# Changing a minibinder against a bacterial putative ATP/GTP-binding protein

The target was a putative ATP/GTP-binding protein from bacteria, or possibly one domain of it.

Target sequence: MTWASRSEGTGQTSTPEELLGAAHAACFSMAFAKVLGDEGTPPETIQATAAVTFSQGTGITGSHLLVSATVPGLTSERFAELAEQAKQNCPVSVALAGVTVTLEASLA

Starting binder sequence: HPAEFTFRFTVENTREQLEEFSDPEEQRKMVKVAVAAVALAREGGEDALRRVLEAISELSPPAQEVFRRALGRR

This is the structural model for those sequences.
Amino acid sequence: MTWASRSEGTGQTSTPEELLGAAHAACFSMAFAKVLGDEGTPPETIQATAAVTFSQGTGITGSHLLVSATVPGLTSERFAELAEQAKQNCPVSVALAGVTVTLEASLA
Amino acid sequence: HPAEFTFRFTVENTREQLEEFSDPEEQRKMVKVAVAAVALAREGGEDALRRVLEAISELSPPAQEVFRRALGRR
């Protein structure tokens, strides 16, 4: 099975920002699925968007993760805690020195 | 004011797909892609681009498909 993916930027050409976004969203999804599984509440679906910000003169300055997931048996409070853990534990998030990583996660 | 641009990329996965890709080794390979992409954004150039493409090529085929759409239809 293949990953479903979609570019929502300008849609013109591959940019480093789109490549970072793809890697970050995919990595977060993997990390979140593992965290949810270890909790005993594996996800049914995860939709993750990485909104990557580029500032002229500086480069890539931010990656904002927008996540919606269906997780049977999980409270909204615990969901938010686990999503934050996934952001902090995501190897891409850890590796991105100088890039502000933020998260908005919703239990669908 | 410096111009800012935002680029969004969305990945959607079902439980079955997520179970295929929860491998820590695959996550580490994604780090290589991400680091190379940041370097490409900062520096540009043929070597930086090559490093991104090489990093992507080391991913499993399903993970490479994520990048096929991001690499565009030039």
């Amino acid at each position: 099975m293949t990953w479903a993916s979609r570019s929502e930027g300008t849609g013109q050409t591959s940019t480093p920002e789109e490549l970072l976004g793809a890697a970050h969203a995919a990595c977060f999804s993997m990390a979140f699925a593992k965290v949810l599984g270890d909790e005993g509440t594996p996800p049914e679906t995860i939709q993750a968007t990485a909104a990557v910000t580029f500032s002229q003169g500086t480069g890539i300055t931010g990656s904002h993760l927008l996540v919606s997931a269906t997780v049977p048996g999980l409270t909204s409070e615990r969901f938010a805690e686990l999503a934050e853990q996934a952001k902090q534990n995501c190897p891409v998030s850890v590796a991105l020195a100088g890039v502000t990583v933020t998260l908005e996660a919703s239990l669908a | 004011h410096p111009a800012e641009f935002t680029f969004r990329f969305t990945v959607e996965n079902t439980r079955e797909q997520l179970e295929e890709f929860s491998d820590p080794e695959e996550q580490r390979k994604m780090v290589k892609v991400a680091v190379a992409a940041v370097a490409l954004a900062r520096e540009g150039g043929e070597d930086a681009l090559r490093r991104v493409l090489e990093a992507i090529s080391e991913l499993s085929p399903p993970a490479q498909e994520v990048f096929r759409r991001a690499l565009g239809r030039r």

All structures and binding outcomes described here were computed predictions, not measurements.

## 1. F5T and E20V

In the starting binder, which was the first parent sequence, Phe5 shared a backbone hydrogen bond with target Phe54, and Glu20 grazed target Met1. With F5T and E20V, predicted binding stayed about the same, so the parent was kept.

Thr5 preserved the bond, while Val20 made no lasting contact and binder Arg8 lost its hold on target Glu8. A backbone bond needs no particular side chain, which probably explained the tolerance at position 5.

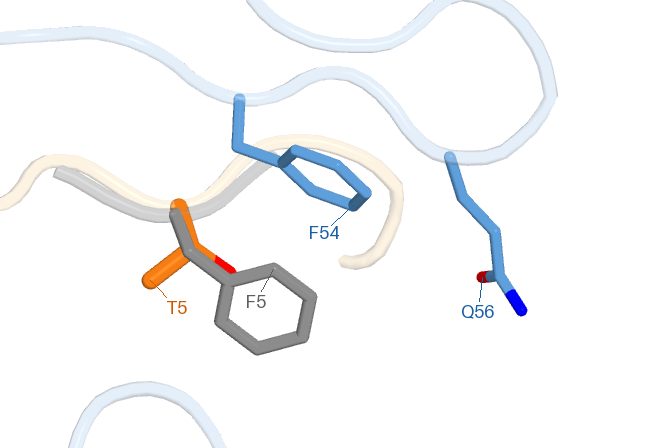
F5T beside target Phe54 and Gln56, with the old side chain in gray, the new one in orange and target residues in blue. Throughout, dashed lines are the polar contacts of just the one model drawn; some don't hold up in repeat predictions, and the text doesn't count them.

## 2. R73L

Binder Arg73 lay in the C-terminal tail, without a consistent partner on the target. The model suggested that R73L left affinity about where it was, and the change was dropped. Leu73 found no partner either, so the charge here seemed to matter little.

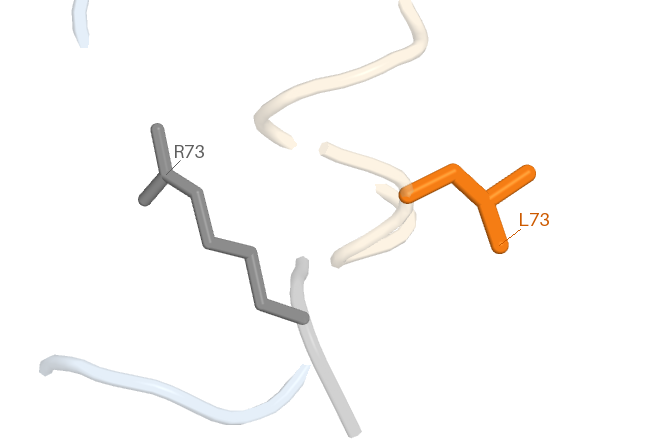
R73L, with the old binder laid onto the new pose and no target residue near enough to draw.

## 3. A3S

Binder Ala3, in the loop before the strand, rested against target Gln56 and shared a backbone hydrogen bond with it. Modelling A3S suggested essentially unchanged binding, and the parent stood. Ser3 lost the packing but kept the bond, presumably the more useful interaction.

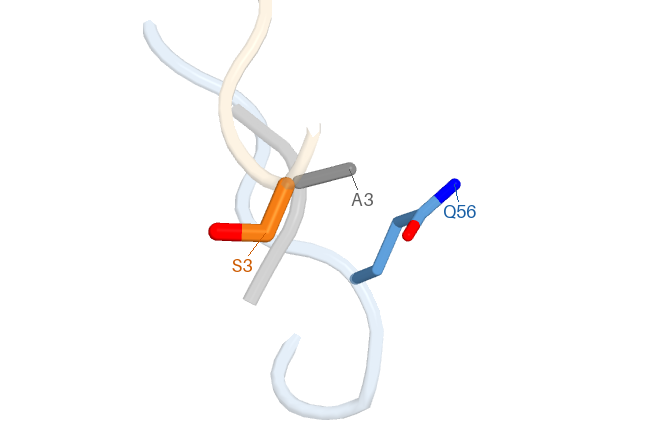
A3S next to target Gln56.

## 4. L40P

Leu40, in the binder's second helix, lay against target Pro16. Following L40P, the binder was predicted to bind less tightly, and the variant was discarded.

Pro40 only brushed target Pro16, although binder Ala37 now met that residue. Proline cannot donate a helical backbone hydrogen bond, so a disturbed helix may have compounded the loss of leucine's nonpolar contact.

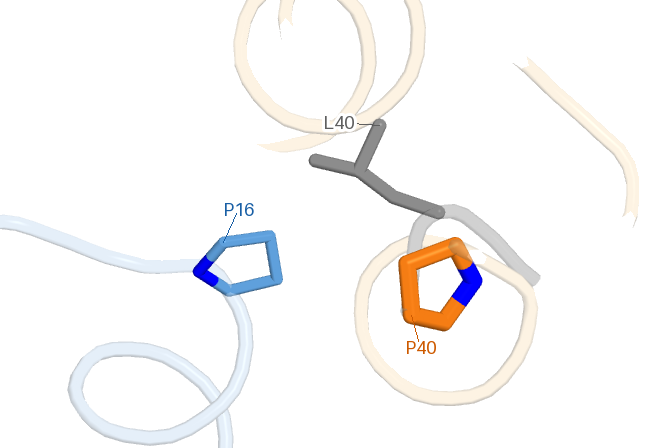
L40P beside target Pro16.

## 5. V31A

Binder Val31, in the same helix, touched target Pro91 and Val92. When V31A was made, predicted binding went up, and this variant became the parent sequence.

Ala31 still reached both residues. Nearby, binder Gln27 gained contact with target Ala31, and binder Met30 with target Cys27. The smaller side chain probably let the helix settle closer to the target, and alanine also generally suits a helix better than valine does.

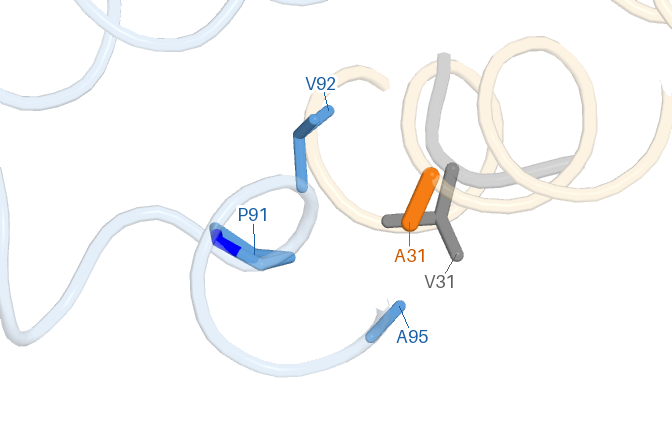
V31A with target Pro91, Val92 and Ala95.

## 6. S22R, L40I and F67S

Binder Ser22, in a loop, skimmed target Met30 and Lys34, and Leu40 touched target Pro16. Phe67, in the binder's fourth helix, covered target Leu19, Ala22 and Ala23. The model put affinity far lower than before, and none of the changes was kept.

Ile40 maintained its contact, Arg22 had no stable partner, and Ser67 scarcely reached target Leu19. Replacing a large ring with a small polar group over this nonpolar patch was the likeliest cause, though F67S was not tested alone.

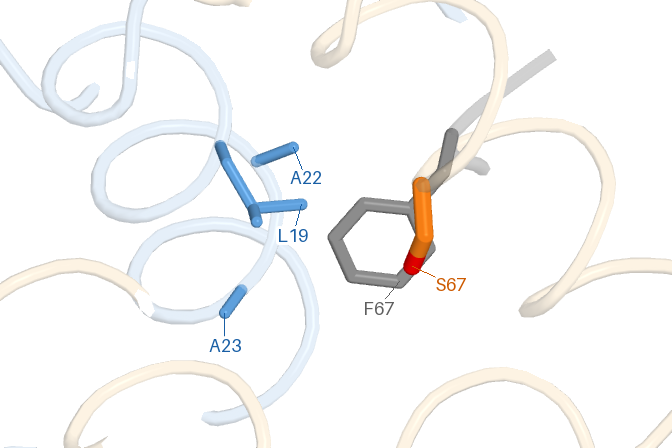
F67S facing target Leu19, Ala22 and Ala23.

## 7. F21M, P62V and V66T

Phe21, in the binder's first helix, contacted target Trp3 and Met30. In its fourth helix, Pro62 grazed target Met1 and Trp3, while Val66 met target Trp3, Ala22 and Ala26. Modelling these changes suggested poorer binding, so the parent remained.

Met21 held target Met30 but not Trp3, and neither Val62 nor Thr66 engaged the target consistently. Thinner hydrophobic packing probably contributed, but no single change could be blamed.

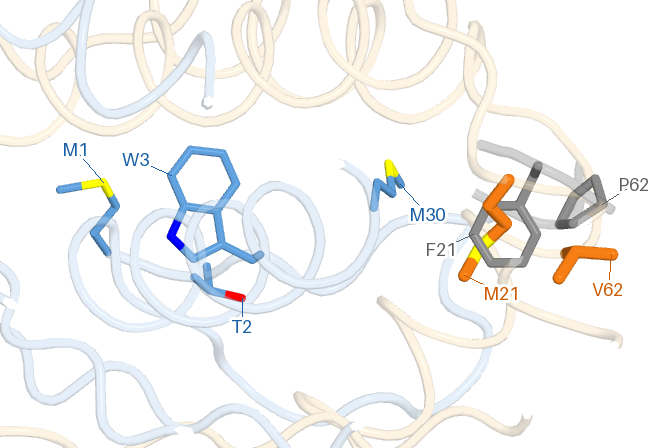
F21M and P62V near target Met1, Thr2, Trp3 and Met30.

## 8. E12N and R42H

Glu12, on the binder's strand, hydrogen-bonded to target Gln47 and shared a backbone bond with target Ala4. Arg42, in its second helix, made no lasting contact. Following E12N and R42H, the binder was expected to bind more tightly, and both changes joined V31A in the parent sequence.

Asn12 kept the bond to target Gln47 but lost the one to Ala4. His42 lay against target Gly59 and hydrogen-bonded to the backbone of target Ile60. This new hold on a target loop plausibly explained the gain, although the changes were not separated.

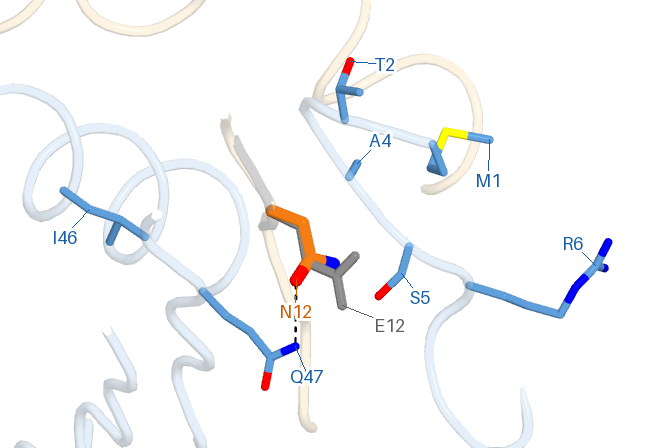
E12N among target residues including Ala4, Ile46 and Gln47.

## 9. F5R, N13Y and Q27M

Binder Phe5 and Asn13 shared backbone bonds with target Phe54 and Ile46, respectively, and Phe5 also touched target Gln56. Binder Gln27, in the second helix, sat among target Cys27, Met30, Ala31 and Pro91. With these changes, predicted binding rose, and all three were carried forward.

Both backbone bonds survived, and Tyr13 added packing against target Ala26 and Ser29. Met27 kept glutamine's largely nonpolar neighbours, which probably suited methionine better. Binder Arg15 lost its salt bridge to target Glu44 but gained a hydrogen bond to the backbone of target Pro42. The benefit could not be assigned to any one change.

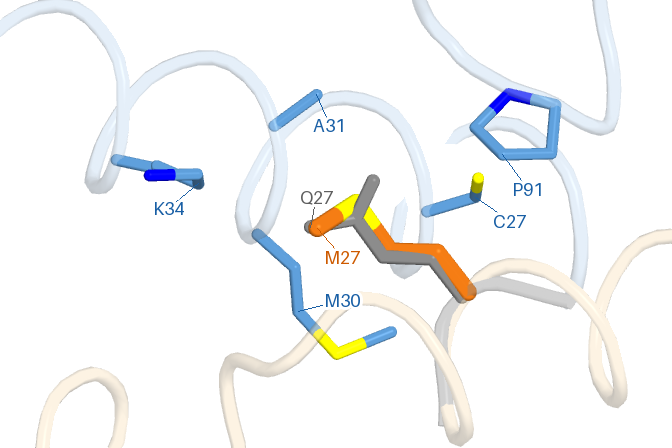
Q27M with target Cys27, Met30, Ala31, Lys34 and Pro91.

## 10. L49R

Leu49, in the binder's third helix, had no regular contact with the target. The model suggested that L49R left affinity roughly where it was, and the parent was retained. Arg49 reached target Trp3, but that contact apparently added little.

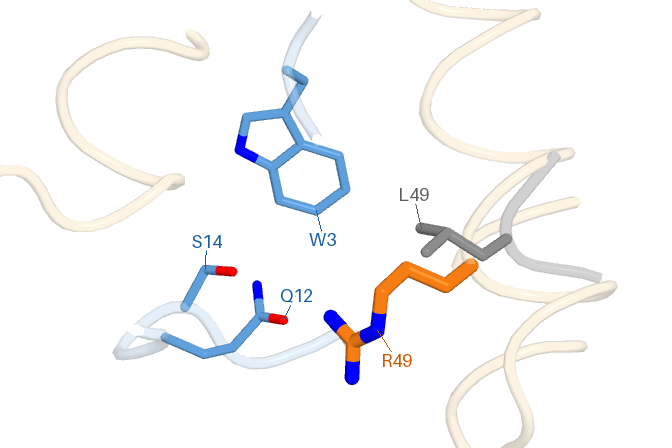
L49R with target Trp3, Gln12 and Ser14.

## 11. A3S and E4R

Binder Ala3 shared its backbone bond with target Gln56, and Glu4, at the start of the strand, leaned on target Thr53. Calculations on A3S and E4R suggested much the same binding, so neither was adopted.

Both contacts persisted, and Arg4 added a hydrogen bond to target Ser55. Bonds at the rim of an interface compete with water, which may have limited its value.

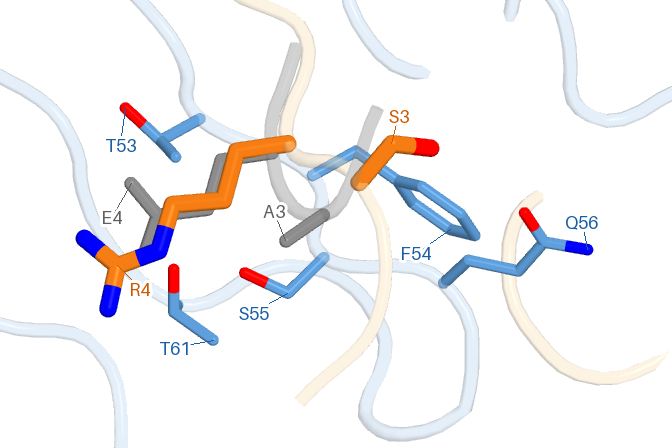
E4R and A3S alongside target Thr53, Phe54, Ser55, Gln56 and Thr61.

## 12. A3S

A3S was next tried alone in the current parent, where binder Ala3 held target Gln56 only through the backbone. The variant was predicted to bind about as tightly as the parent, which stayed in place. Ser3 made the same bond, and its hydroxyl appeared to offer nothing further.

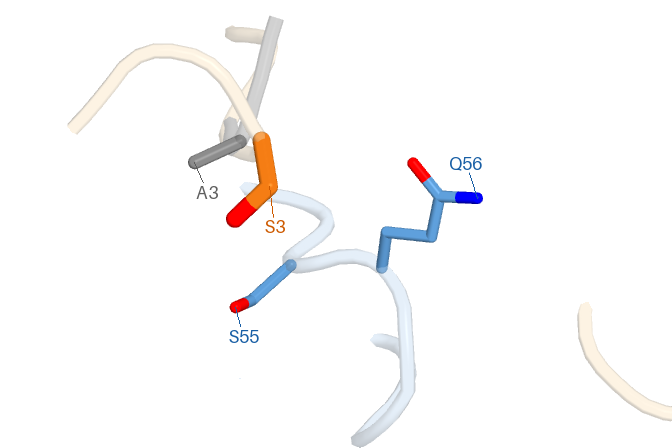
A3S near target Ser55 and Gln56.

## 13. A3S and L49R

This variant paired changes at binder Ala3, bonded to target Gln56, and binder Leu49, which lacked a target partner. With both made, computed binding stayed about level, and the parent was kept.

Ser3 retained the backbone bond. This time Arg49 did not settle against target Trp3, hinting that the contact in variant 10 was marginal.

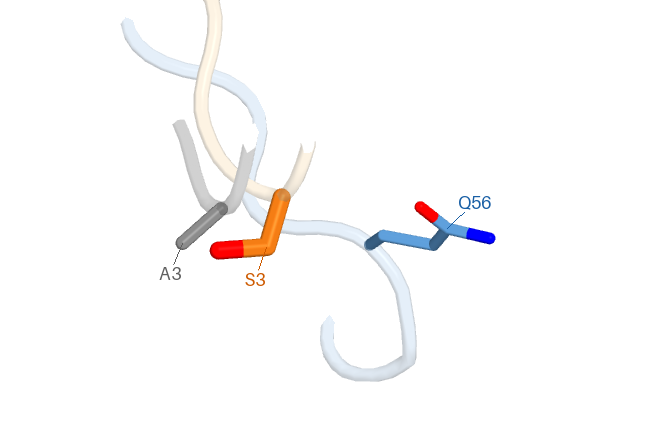
A3S beside target Gln56.

## 14. H42I and R69N

Binder His42 touched target Gly59 and bonded to the backbone of target Ile60. Arg69, in the binder's fourth helix, had no persistent contact in this parent. The model suggested that H42I and R69N lowered affinity, and they were discarded.

Neither new residue held the target, and binder Val38 lost contact with target Leu20. Isoleucine's side chain cannot form hydrogen bonds. Together with variant 8, this pointed to a role for His42, although each comparison included a second change.

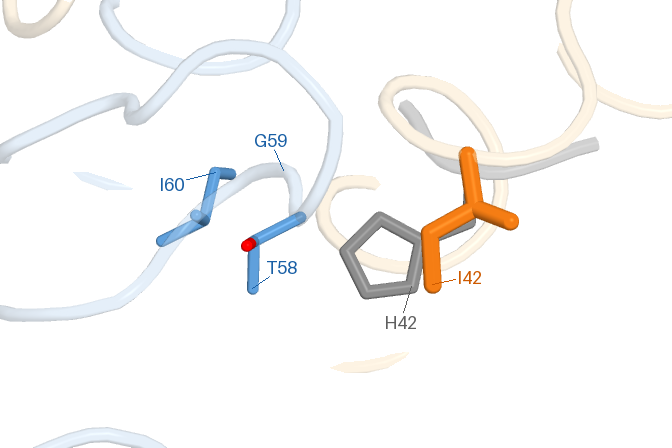
H42I by target Thr58, Gly59 and Ile60.

## 15. E4R and S22A

Binder Glu4 rested on target Thr53, and binder Ser22 on target Met30. Modelling E4R and S22A suggested little difference in binding, so the parent stood.

Each new residue kept the same partner, and Arg4 did not repeat its bond to target Ser55. Neither the charge at position 4 nor the hydroxyl at position 22 seemed important.

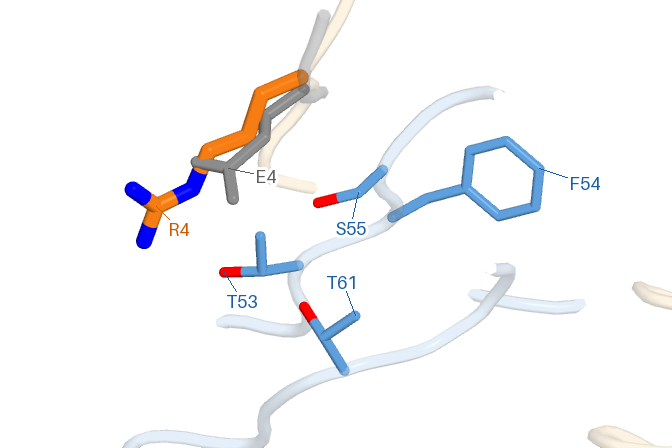
E4R with target Thr53, Phe54, Ser55 and Thr61.

## 16. A70Y

Ala70, in the binder's fourth helix, touched target Leu19 and bonded through its backbone to target Ser14. Following A70Y, the binder was expected to bind about as tightly as before, and the change was not retained.

Tyr70 lay against both residues, but the hydrogen bond disappeared and binder Leu71 lost touch with target Leu19. The gains and losses may have cancelled.

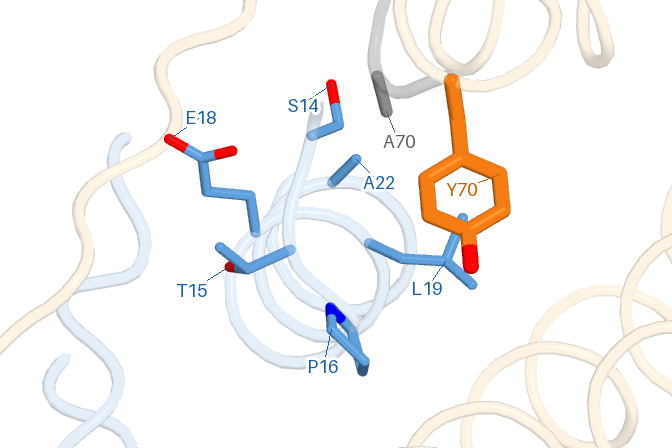
A70Y among target residues including Ser14, Pro16 and Leu19.

## 17. A34I

Ala34, midway along the binder's second helix, contacted target Val92. When A34I was made, predicted binding fell sharply, and the parent was kept.

Ile34 touched target Leu20, Ala23, His24, Val92, Ala95 and Leu96. However, binder Ala37 lost target Leu19, and binder Arg15 lost part of its hold on target Pro42 and Pro43. The bulky, branched side chain probably crowded a tight site and shifted the binder, so its extra contacts did not mean a better fit.

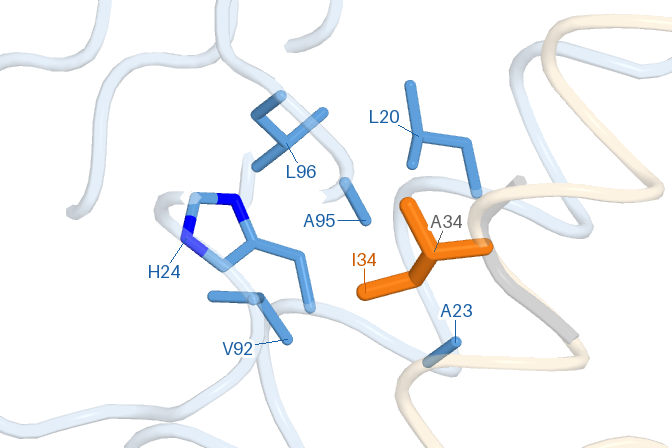
A34I with target Leu20, Ala23, His24, Val92, Ala95 and Leu96.

## 18. T14S

Thr14, at the end of the binder's strand, made only glancing contact with target Glu44. The model suggested that T14S left affinity about where it was, and the parent remained. Ser14 touched the same residue just as lightly, so threonine's methyl group was probably dispensable.

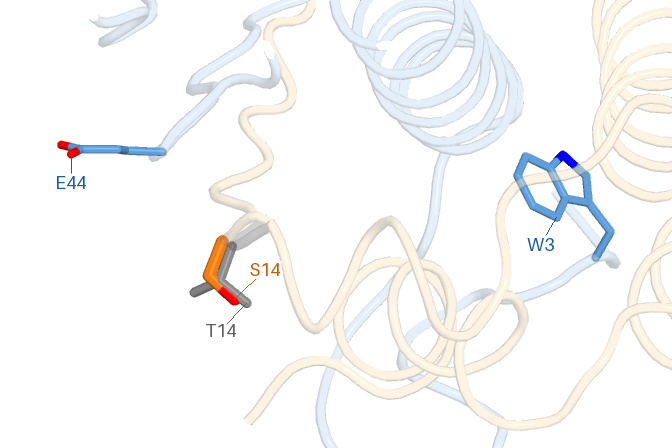
T14S near target Trp3 and Glu44.

## The final design and what the predictions favored

The best design was variant 9, carrying F5R, E12N, N13Y, Q27M, V31A and R42H. Its predicted binding was far better than the starting binder's, and its interface was modelled with confidence.

Final binder sequence: HPAERTFRFTVNYTREQLEEFSDPEEMRKMAKVAVAAVALAHEGGEDALRRVLEAISELSPPAQEVFRRALGRR

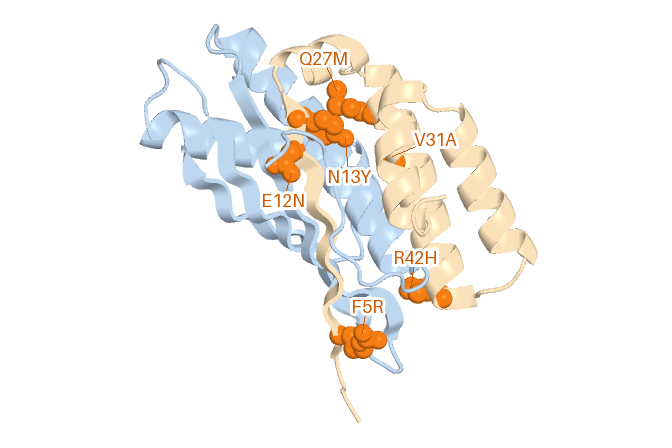
The whole final complex, with the target in pale blue, the binder in pale orange and side chains that differ from the start as orange spheres.

The predictions favored a binder strand paired through its backbone with the target strand from Ile46 to Phe54. Binder Phe7, Phe9, Val11 and Tyr13 supplied nonpolar or aromatic packing, and Arg15 held target Pro42 to Glu44. Binder positions 3, 4, 5 and 14 tolerated the changes tried, as did 49, 70 and 73.

Along the second helix, they favored small side chains at binder positions 31 and 34, opposite target Val92, where single changes showed alanine to be preferred. Combined changes gave less certain support to methionine at 27 and a hydrogen-bonding histidine at 42. They also pointed to keeping hydrophobic binder Phe21, Val66 and Phe67 against the target helix that runs through Leu19 and Met30.

The changes to avoid, according to the predictions, were branched bulk at binder position 34, proline at helical position 40, and probably small polar residues in place of those covering the target's nonpolar surface.